# Editing a minibinder against Cx9C motif-containing protein 4

Our target was the mitochondrial Cx9C motif-containing protein 4 from leotiomyceta.

Target sequence: MGEMEKDLQTDPPCHPRACAIQNCIQRNNYNEEKCRKEVDALYECCNAFYEKQGVNASTVSCPKYSLLKLKMQQRAKGIS

Starting binder sequence: SEEEYESILTEKEIDEFEDLALKYAKELDSSTQFDDLFTVLHIFLSNFIAKNPTKEVYKEFEKNAKEQGLSKKEAKARMKMLKKLVKIVKAKQ

This is the structural model for those sequences.
């Protein structure tokens, strides 16, 4: 079973990716810029969650679909 | 492995904060890092708020905004969202 499939099966879905961000920001004094990889990993999990469950589904680990898509588009453009 | 967090926020409160984050993301043009904290980490931020005095929460996030080099507009938006979250979390205690 792949790592993504395991993350989609947690309760709540994608919870381990959210926890990874928390651990990273705590290590880095809440500087989320140093935790970009962890945030990107969560967004990938959340995208897979919505693909599987539909855009009207929810998990507390993920932003709603409209916000997720906006943020992923902004990050792909390299907006700084 | 899972961490043992209970959600302090209801799904409706989460939805409200995400709508507000979306609004600021569109208005501010540039700072997805601020929005990430309030859009994907709100359950962990709410636990931090619940466990710490309000004065220390504000001090930490003002310091954080300065270290990240947020504009005045970005810092104001972050503080407005933080104050709303603090109010909700502390009211439940």
């Amino acid at each position: 079973m792949g790592e993504m499939e395991k993350d989609l099966q947690t309760d709540p879905p994608c919870h381990p990716r959210a926890c990874a961000i928390q651990n990273c920001i705590q290590r880095n004094n809440y500087n989320e810029e140093k935790c970009r990889k962890e945030v990107d990993a969560l967004y990938e999990c959340c995208n897979a969650f919505y693909e599987k469950q539909g855009v009207n589904a929810s998990t507390v680990s993920c932003p709603k679909y409209s916000l997720l898509k906006l943020k992923m588009q902004q990050r792909a453009k390299g907006i700084s | 492995s899972e961490e043992e967090y209970e959600s302090i926020l209801t799904e409706k409160e989460i939805d409200e904060f995400e709508d507000l984050a979306l609004k600021y993301a569109k208005e501010l043009d540039s700072s997805t890092q601020f929005d990430d904290l309030f859009t994907v980490l709100h359950i962990f931020l709410s636990n931090f708020i619940a466990k710490n005095p309000t004065k220390e929460v504000y001090k930490e996030f003002e310091k954080n905004a300065k270290e990240q080099g947020l504009s005045k507009k970005e810092a104001k938006a972050r503080m407005k969202m933080l104050k709303k979250l603090v109010k909700i979390v502390k009211a439940k205690q």

Every verdict on binding came from scoring the interface of a predicted structure, so structures and outcomes alike were computed, not measured.

## 1. I43W

The starting design was our first reference. I43W put tryptophan in the binder's second helix, where isoleucine had rested against the target's V60. Judged against the reference, the variant's predicted hold was far looser. The binder could no longer be placed reliably, perhaps because the ring needed more room than the site offered.

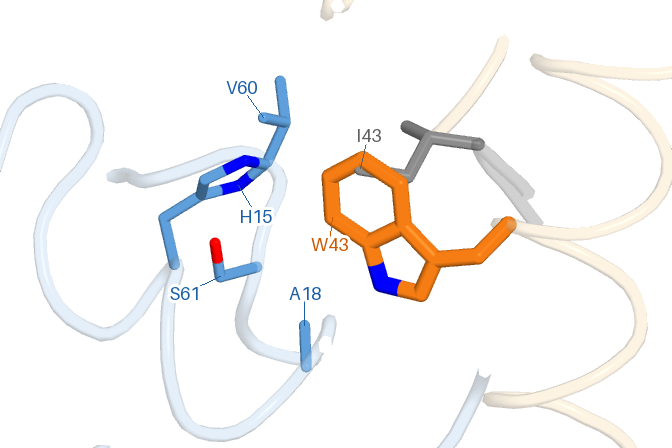
I43W laid onto the earlier pose near target H15, A18, V60 and S61, with the old side chain gray, the new one orange and target residues blue. The close-ups each come from a single predicted structure, whose polar contacts are dashed; only those that persist from model to model count as bonds in the text.

## 2. Q33E

Q33E added a negative charge to a binder loop, where glutamine had touched the target's E33 and R36. The edit seemed to leave predicted affinity intact, so the reference stayed. Glutamate formed a salt bridge with R36, but the cost of drawing charges out of water may have cancelled the benefit.

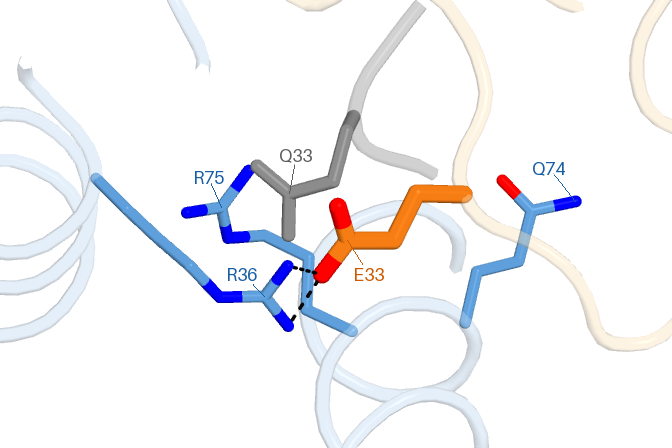
Q33E near target R36, Q74 and R75, with the old binder laid onto the new pose.

## 3. T39W

Back in helix 2, T39W replaced a threonine lying against the target's L67 and K71. This candidate's modelled binding paralleled the reference, which we kept. Tryptophan found no lasting partner, and contacts with target I21, L42 and L70 disappeared. The contacts did not explain why those losses cost so little.

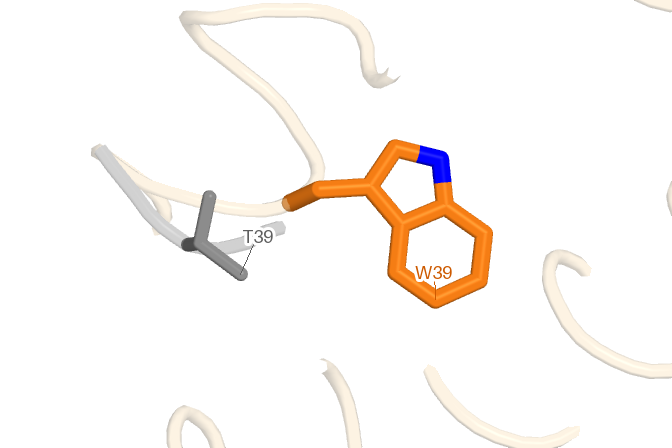
T39W, with the old binder laid onto the new pose and no target residue close enough to draw.

## 4. D36Q

D36Q altered a busy helix 2 residue. On the target, this aspartate had touched V39, hydrogen-bonded to Y43 and formed salt bridges with K71 and R75. The variant's computed hold was far looser than the reference's. No dependable binding arrangement emerged. Possibly the longer side chain crowded the site while offering no charge in compensation.

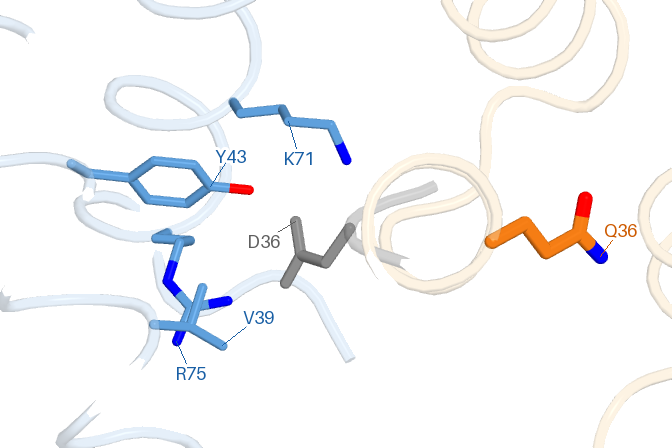
D36Q laid onto the earlier pose beside target V39, Y43, K71 and R75.

## 5. A21W/L22A

A21W/L22A shifted bulk along helix 1, where A21 had grazed the target's L67, and L22 had leaned on both L67 and L70. The pair seemed to preserve predicted affinity and was not carried forward. Tryptophan now lay against L67, while alanine only brushed the leucines, so one hydrophobic contact may have stood in for another.

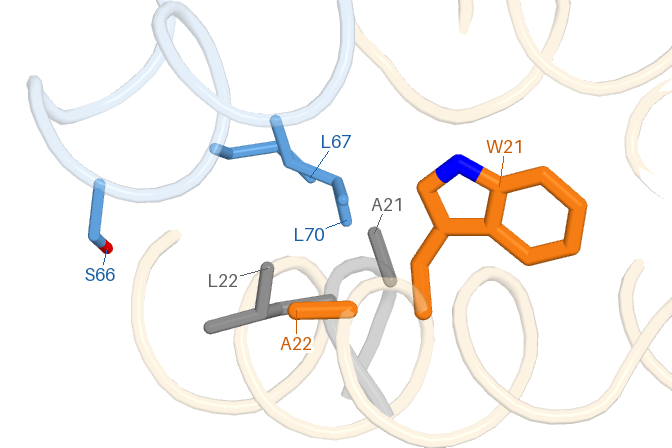
A21W/L22A beside target S66, L67 and L70.

## 6. D36A/F44P

D36A/F44P trimmed helix 2 in two places. It removed the aspartate engaging the target's V39, Y43, K71 and R75, and the phenylalanine covering its A18, C19 and Q22. In predicted binding, this candidate outperformed the reference and took its place.

Alanine had no persistent contact, and proline touched Q22. Nearby, the backbone of binder S31 and Q33 gained hydrogen bonds to target R36 and E33, respectively. Smaller side chains may have let that loop settle closer, though this comparison alone could not divide the credit.

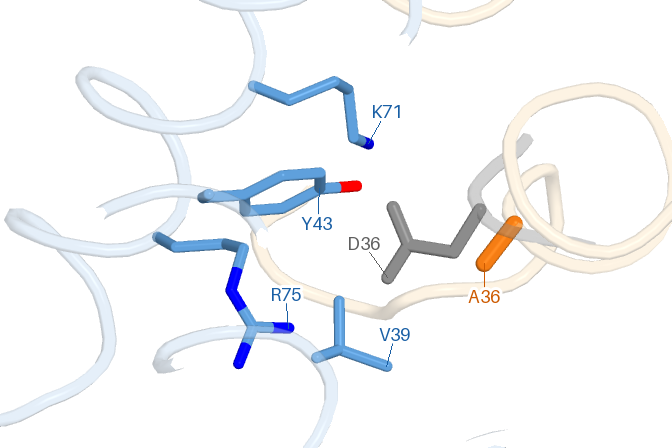
D36A among target V39, Y43, K71 and R75.

## 7. Q33P

Q33P took us back to the loop. By now the glutamine touched the target's E32, R36 and V39, with hydrogen bonds to E32, E33 and R75. Judged against the reference, the variant's predicted hold was firmer, and we carried it forward. Proline kept only the packing against E32 and V39. A more compact residue may have suited this spot, but the contacts alone did not explain the gain.

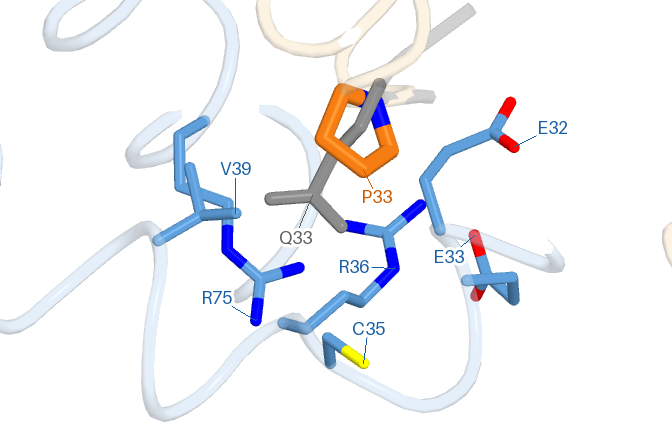
Q33P with target residues including E32, E33, R36, V39 and R75.

## 8. D35L/L41A

D35L/L41A made two edits in helix 2. Binder D35 had hydrogen-bonded to target Y43 and paired with the charge of K71, while binder L41 had touched target I21. Together the edits seemed to leave computed affinity unchanged, and the reference stood.

Both new side chains only skimmed the target. Binder A36 and P44 gained contacts with target V39 and Q26, while binder T32 lost its backbone bond to K71. Gains and losses may have balanced.

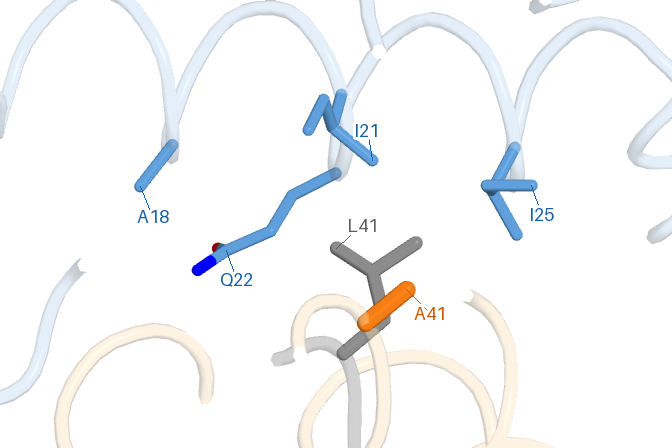
The L41A edit of this pair, beside target A18, I21, Q22 and I25.

## 9. L41A

Next came L41A alone, shortening the leucine that met the target's I21. Its modelled binding outperformed the reference, so the new reference carried Q33P/D36A/L41A/F44P.

Alanine only brushed target I21, Q22 and I25, but binder A36 reached target V39, binder V40 reached A18, and the backbone of binder S31 bonded to R75. Less bulk probably let the helix seat better. The comparison also suggested that D35L had cancelled this benefit in the previous candidate.

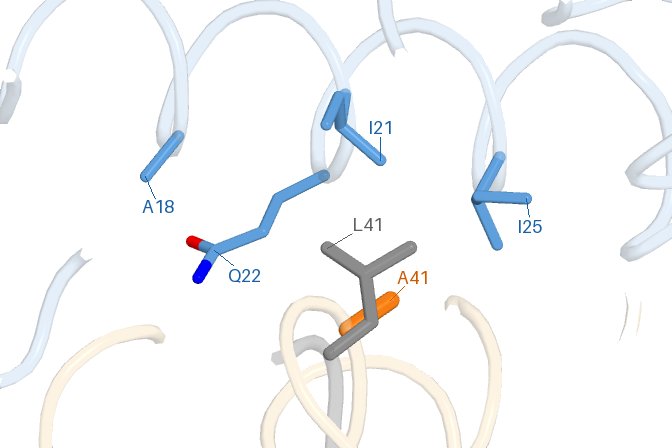
L41A facing target A18, I21, Q22 and I25.

## 10. F34I/L37V

F34I/L37V put smaller, beta-branched residues early in helix 2. Both originals had touched the target's E32, and L37 also met its I25. Against the reference, the predicted hold was looser. Valine kept both partners, but isoleucine scarcely reached E32, and the binder's loop lost backbone bonds to target K71 and R75. Reduced reach or a poorer fit to the helix, at either position, may have been responsible.

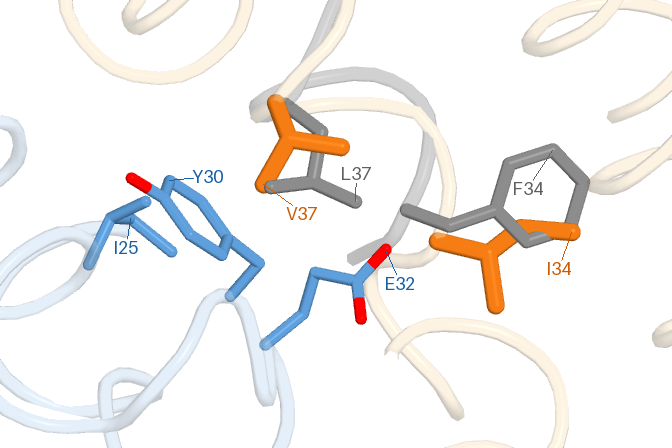
F34I/L37V near target I25, Y30 and E32.

## 11. E18Q/P33N

E18Q/P33N changed a helix 1 glutamate bonded to the backbone of target K64, and the loop proline resting on target E32 and R36. The pair seemed to leave predicted affinity intact, and we kept the reference.

Glutamine preserved the backbone bond, which needs no charge, and touched target P63 and L67. Asparagine hydrogen-bonded to target E33 and R75. Another fairly short residue could apparently replace proline, at least alongside E18Q.

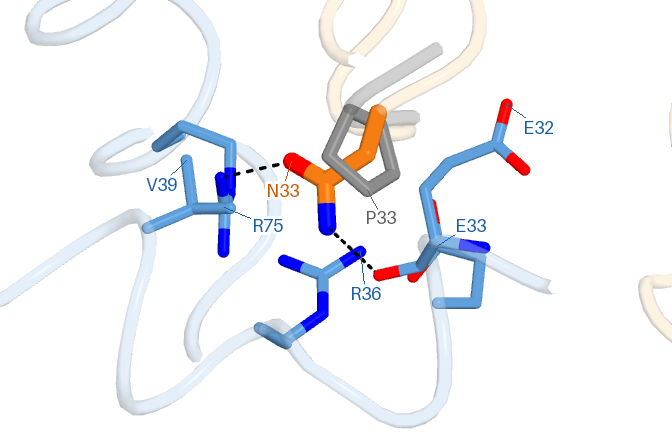
P33N among target E32, E33, R36, V39 and R75.

## 12. L37A

L37A cut back the helix 2 leucine spanning the target's I25 and E32. This candidate's computed binding underperformed the reference. Alanine still touched E32 but lost I25, and binder D35 lost its bond to target Y43. Leucine's reach to the hydrophobic I25 probably helped steady this end of the helix.

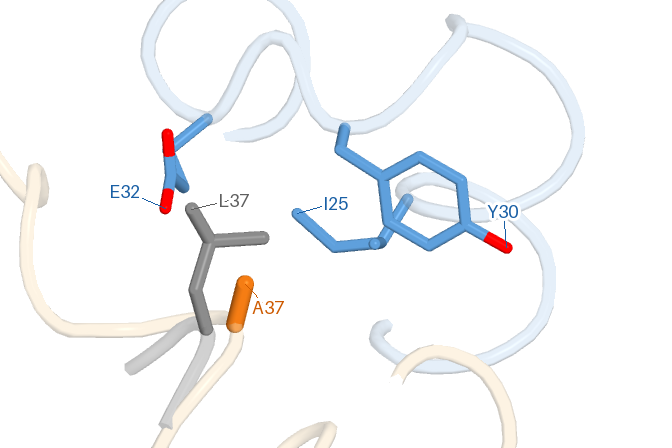
L37A beside target I25, Y30 and E32.

## 13. A36D

A36D restored the starting aspartate in helix 2, where alanine now sat against the target's V39. The variant's predicted hold was looser than the reference's.

Aspartate kept V39 and regained the hydrogen bond to target Y43 and the salt bridge with R75. Yet binder S30 and S31 lost backbone bonds to target K71, R36 and R75. Here we saw position 36 in isolation, and its attractive side-chain contacts apparently came at the expense of the loop's fit.

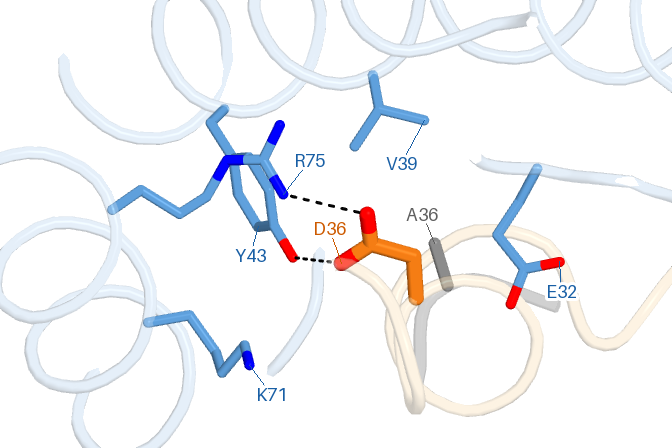
A36D among target E32, V39, Y43, K71 and R75.

## 14. L37P

L37P put proline in place of the helix 2 leucine that touched the target's I25 and E32. The edit seemed to diminish predicted affinity sharply. Proline made no stable contact, the binder's loop lost bonds to target K71 and R75, and the backbone of binder D35 and A36 now bonded to E32. Proline cannot donate a helical hydrogen bond, so distortion may have compounded the lost packing.

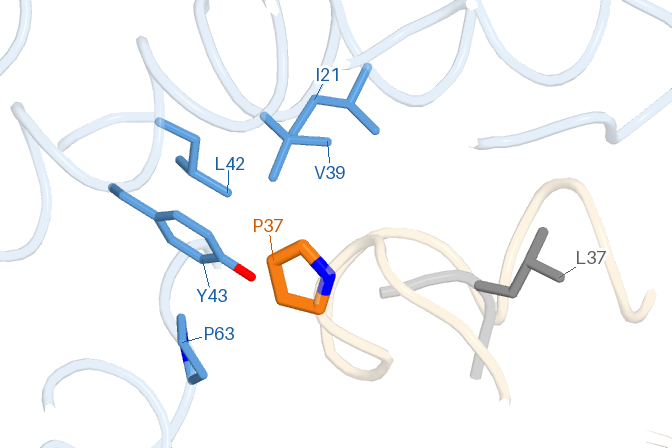
L37P near target I21, V39, L42, Y43 and P63, with the old binder laid onto the new pose.

## 15. T32W

T32W enlarged a loop residue whose backbone bonded to the target's K71. The variant's modelled binding fell short of the reference. Tryptophan kept that bond and reached target E33, but in helix 3, binder N64 and Q68 lost hydrogen bonds to target Y30 and E32. The ring may have nudged that helix away.

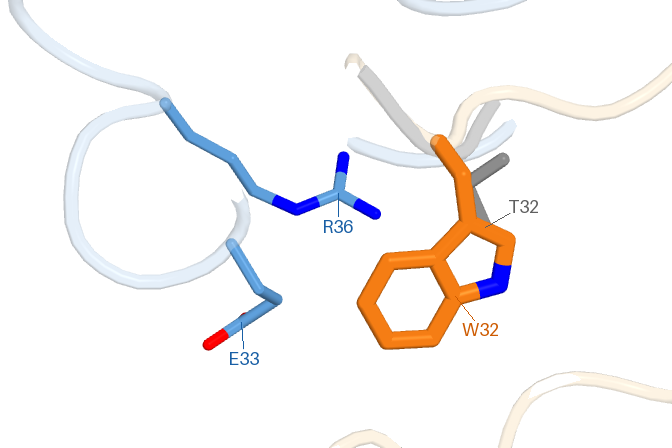
T32W beside target E33 and R36.

## 16. R78H

R78H brought us to helix 4, where arginine had formed a salt bridge with the target's E32. Judged against the reference, the predicted hold was looser. Histidine had no consistent partner, and the binder's loop lost links to target K71, R75 and K77. Being shorter and mostly neutral, histidine probably could not replace the charge pair.

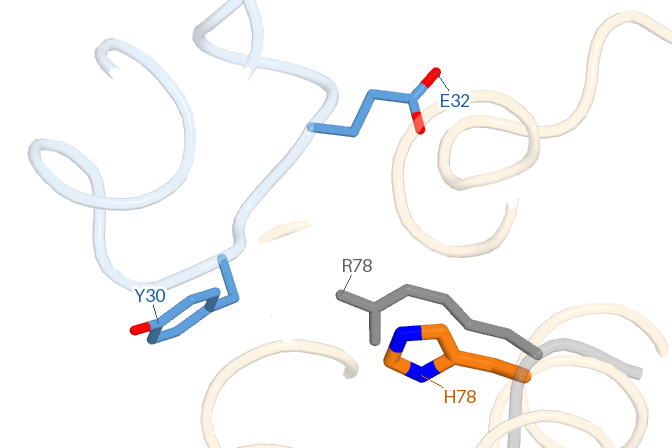
R78H near target Y30 and E32.

## 17. R78Y

R78Y exchanged the same arginine, the partner of target E32, for tyrosine. This seemed to diminish computed affinity greatly. Tyrosine made no lasting contact, and the loop's backbone lost bonds to target R36, K71 and R75. Both substitutions pointed toward a need for a long, positive side chain, with the larger ring perhaps harder to accommodate.

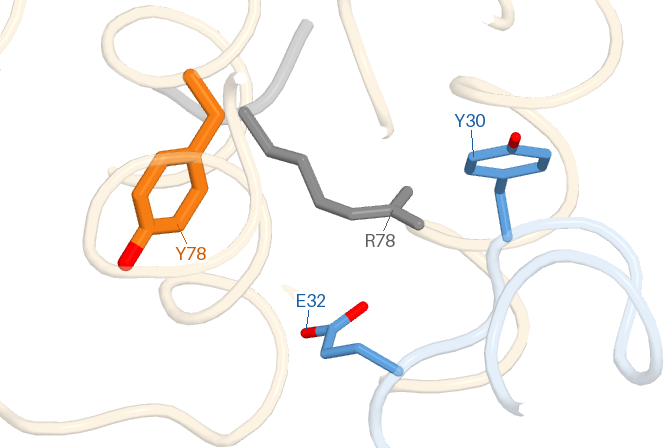
R78Y near target Y30 and E32.

## 18. A25W/S31E

A25W/S31E enlarged two small binder residues. In helix 1, A25 had touched target L70 and made a backbone bond to Q74. In the loop, the backbone of S31 had bonded to target R36 and R75. Predicted binding underperformed the reference by a wide margin. No trustworthy complex emerged, so crowding was only a guess, and either edit could have been responsible.

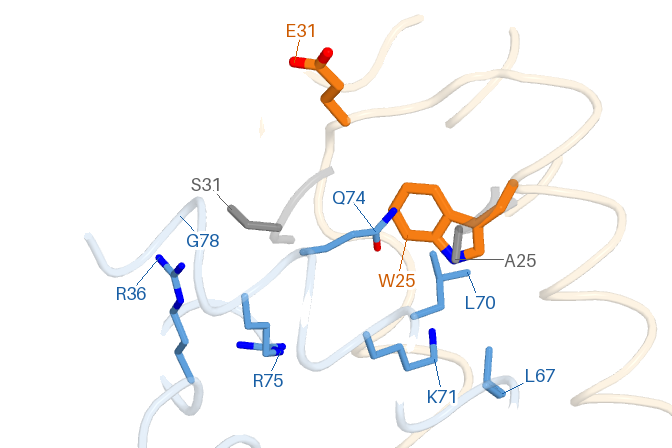
A25W/S31E with target residues including R36, L70, Q74 and R75.

## 19. V40L

V40L lengthened a helix 2 valine that nestled among the target's A18, I21 and L42, with its backbone bonded to Q22. The predicted hold was neither firmer nor looser, and the reference stayed. Leucine kept all but the A18 contact, suggesting that this hydrophobic patch tolerated extra length without rewarding it.

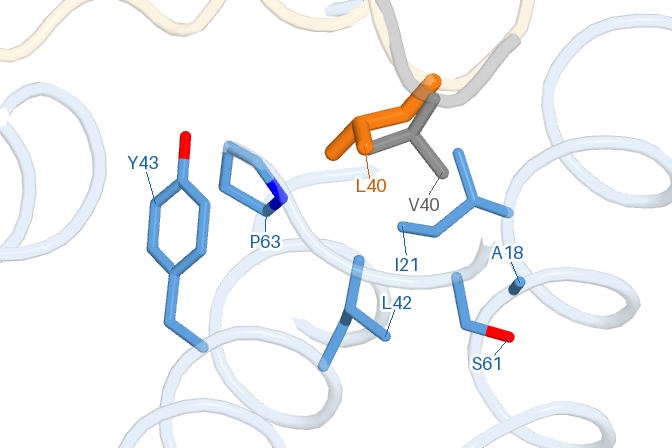
V40L with target residues including A18, I21, L42 and Y43.

## What the predictions favored

The best design overall was candidate 9, carrying Q33P/D36A/L41A/F44P, and its predicted binding was far better than the start's.

Final binder sequence: SEEEYESILTEKEIDEFEDLALKYAKELDSSTPFDALFTVAHIPLSNFIAKNPTKEVYKEFEKNAKEQGLSKKEAKARMKMLKKLVKIVKAKQ

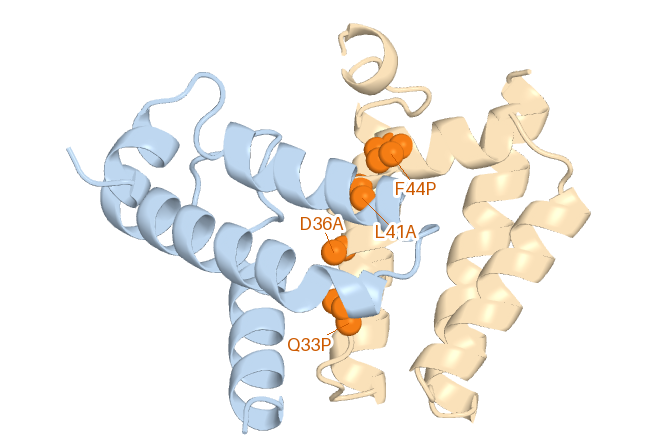
The whole final complex, with the target pale blue, the binder pale orange and side chains that differ from the start as orange spheres.

So what did this target want? Along helix 2, the predictions favored moderate hydrophobic side chains: leucine at 37 against target I25, and valine or leucine at 40 against I21 and L42. Beside them, they favored alanine at 36 and 41, with compact proline at loop position 33. P44 was carried along but never tested alone.

Charge appeared most useful at binder R78, facing target E32, and probably at binder D35, facing K71. The backbone of binder residues 30 to 32 engaged target R36, K71 and R75, and several lower-ranked candidates lost part of that network. Helix 1 added packing against target L67 and L70, along with salt bridges from the unedited D15 and D19 to target K64.

The predictions argued against tryptophan at binder positions 32 and 43, glutamine or aspartate at 36, alanine or proline at 37, histidine or tyrosine at 78, and the pairs F34I/L37V and A25W/S31E. Overall, they favored a few well-placed anchors, with neighbors small enough to let the helix and loop settle against the target.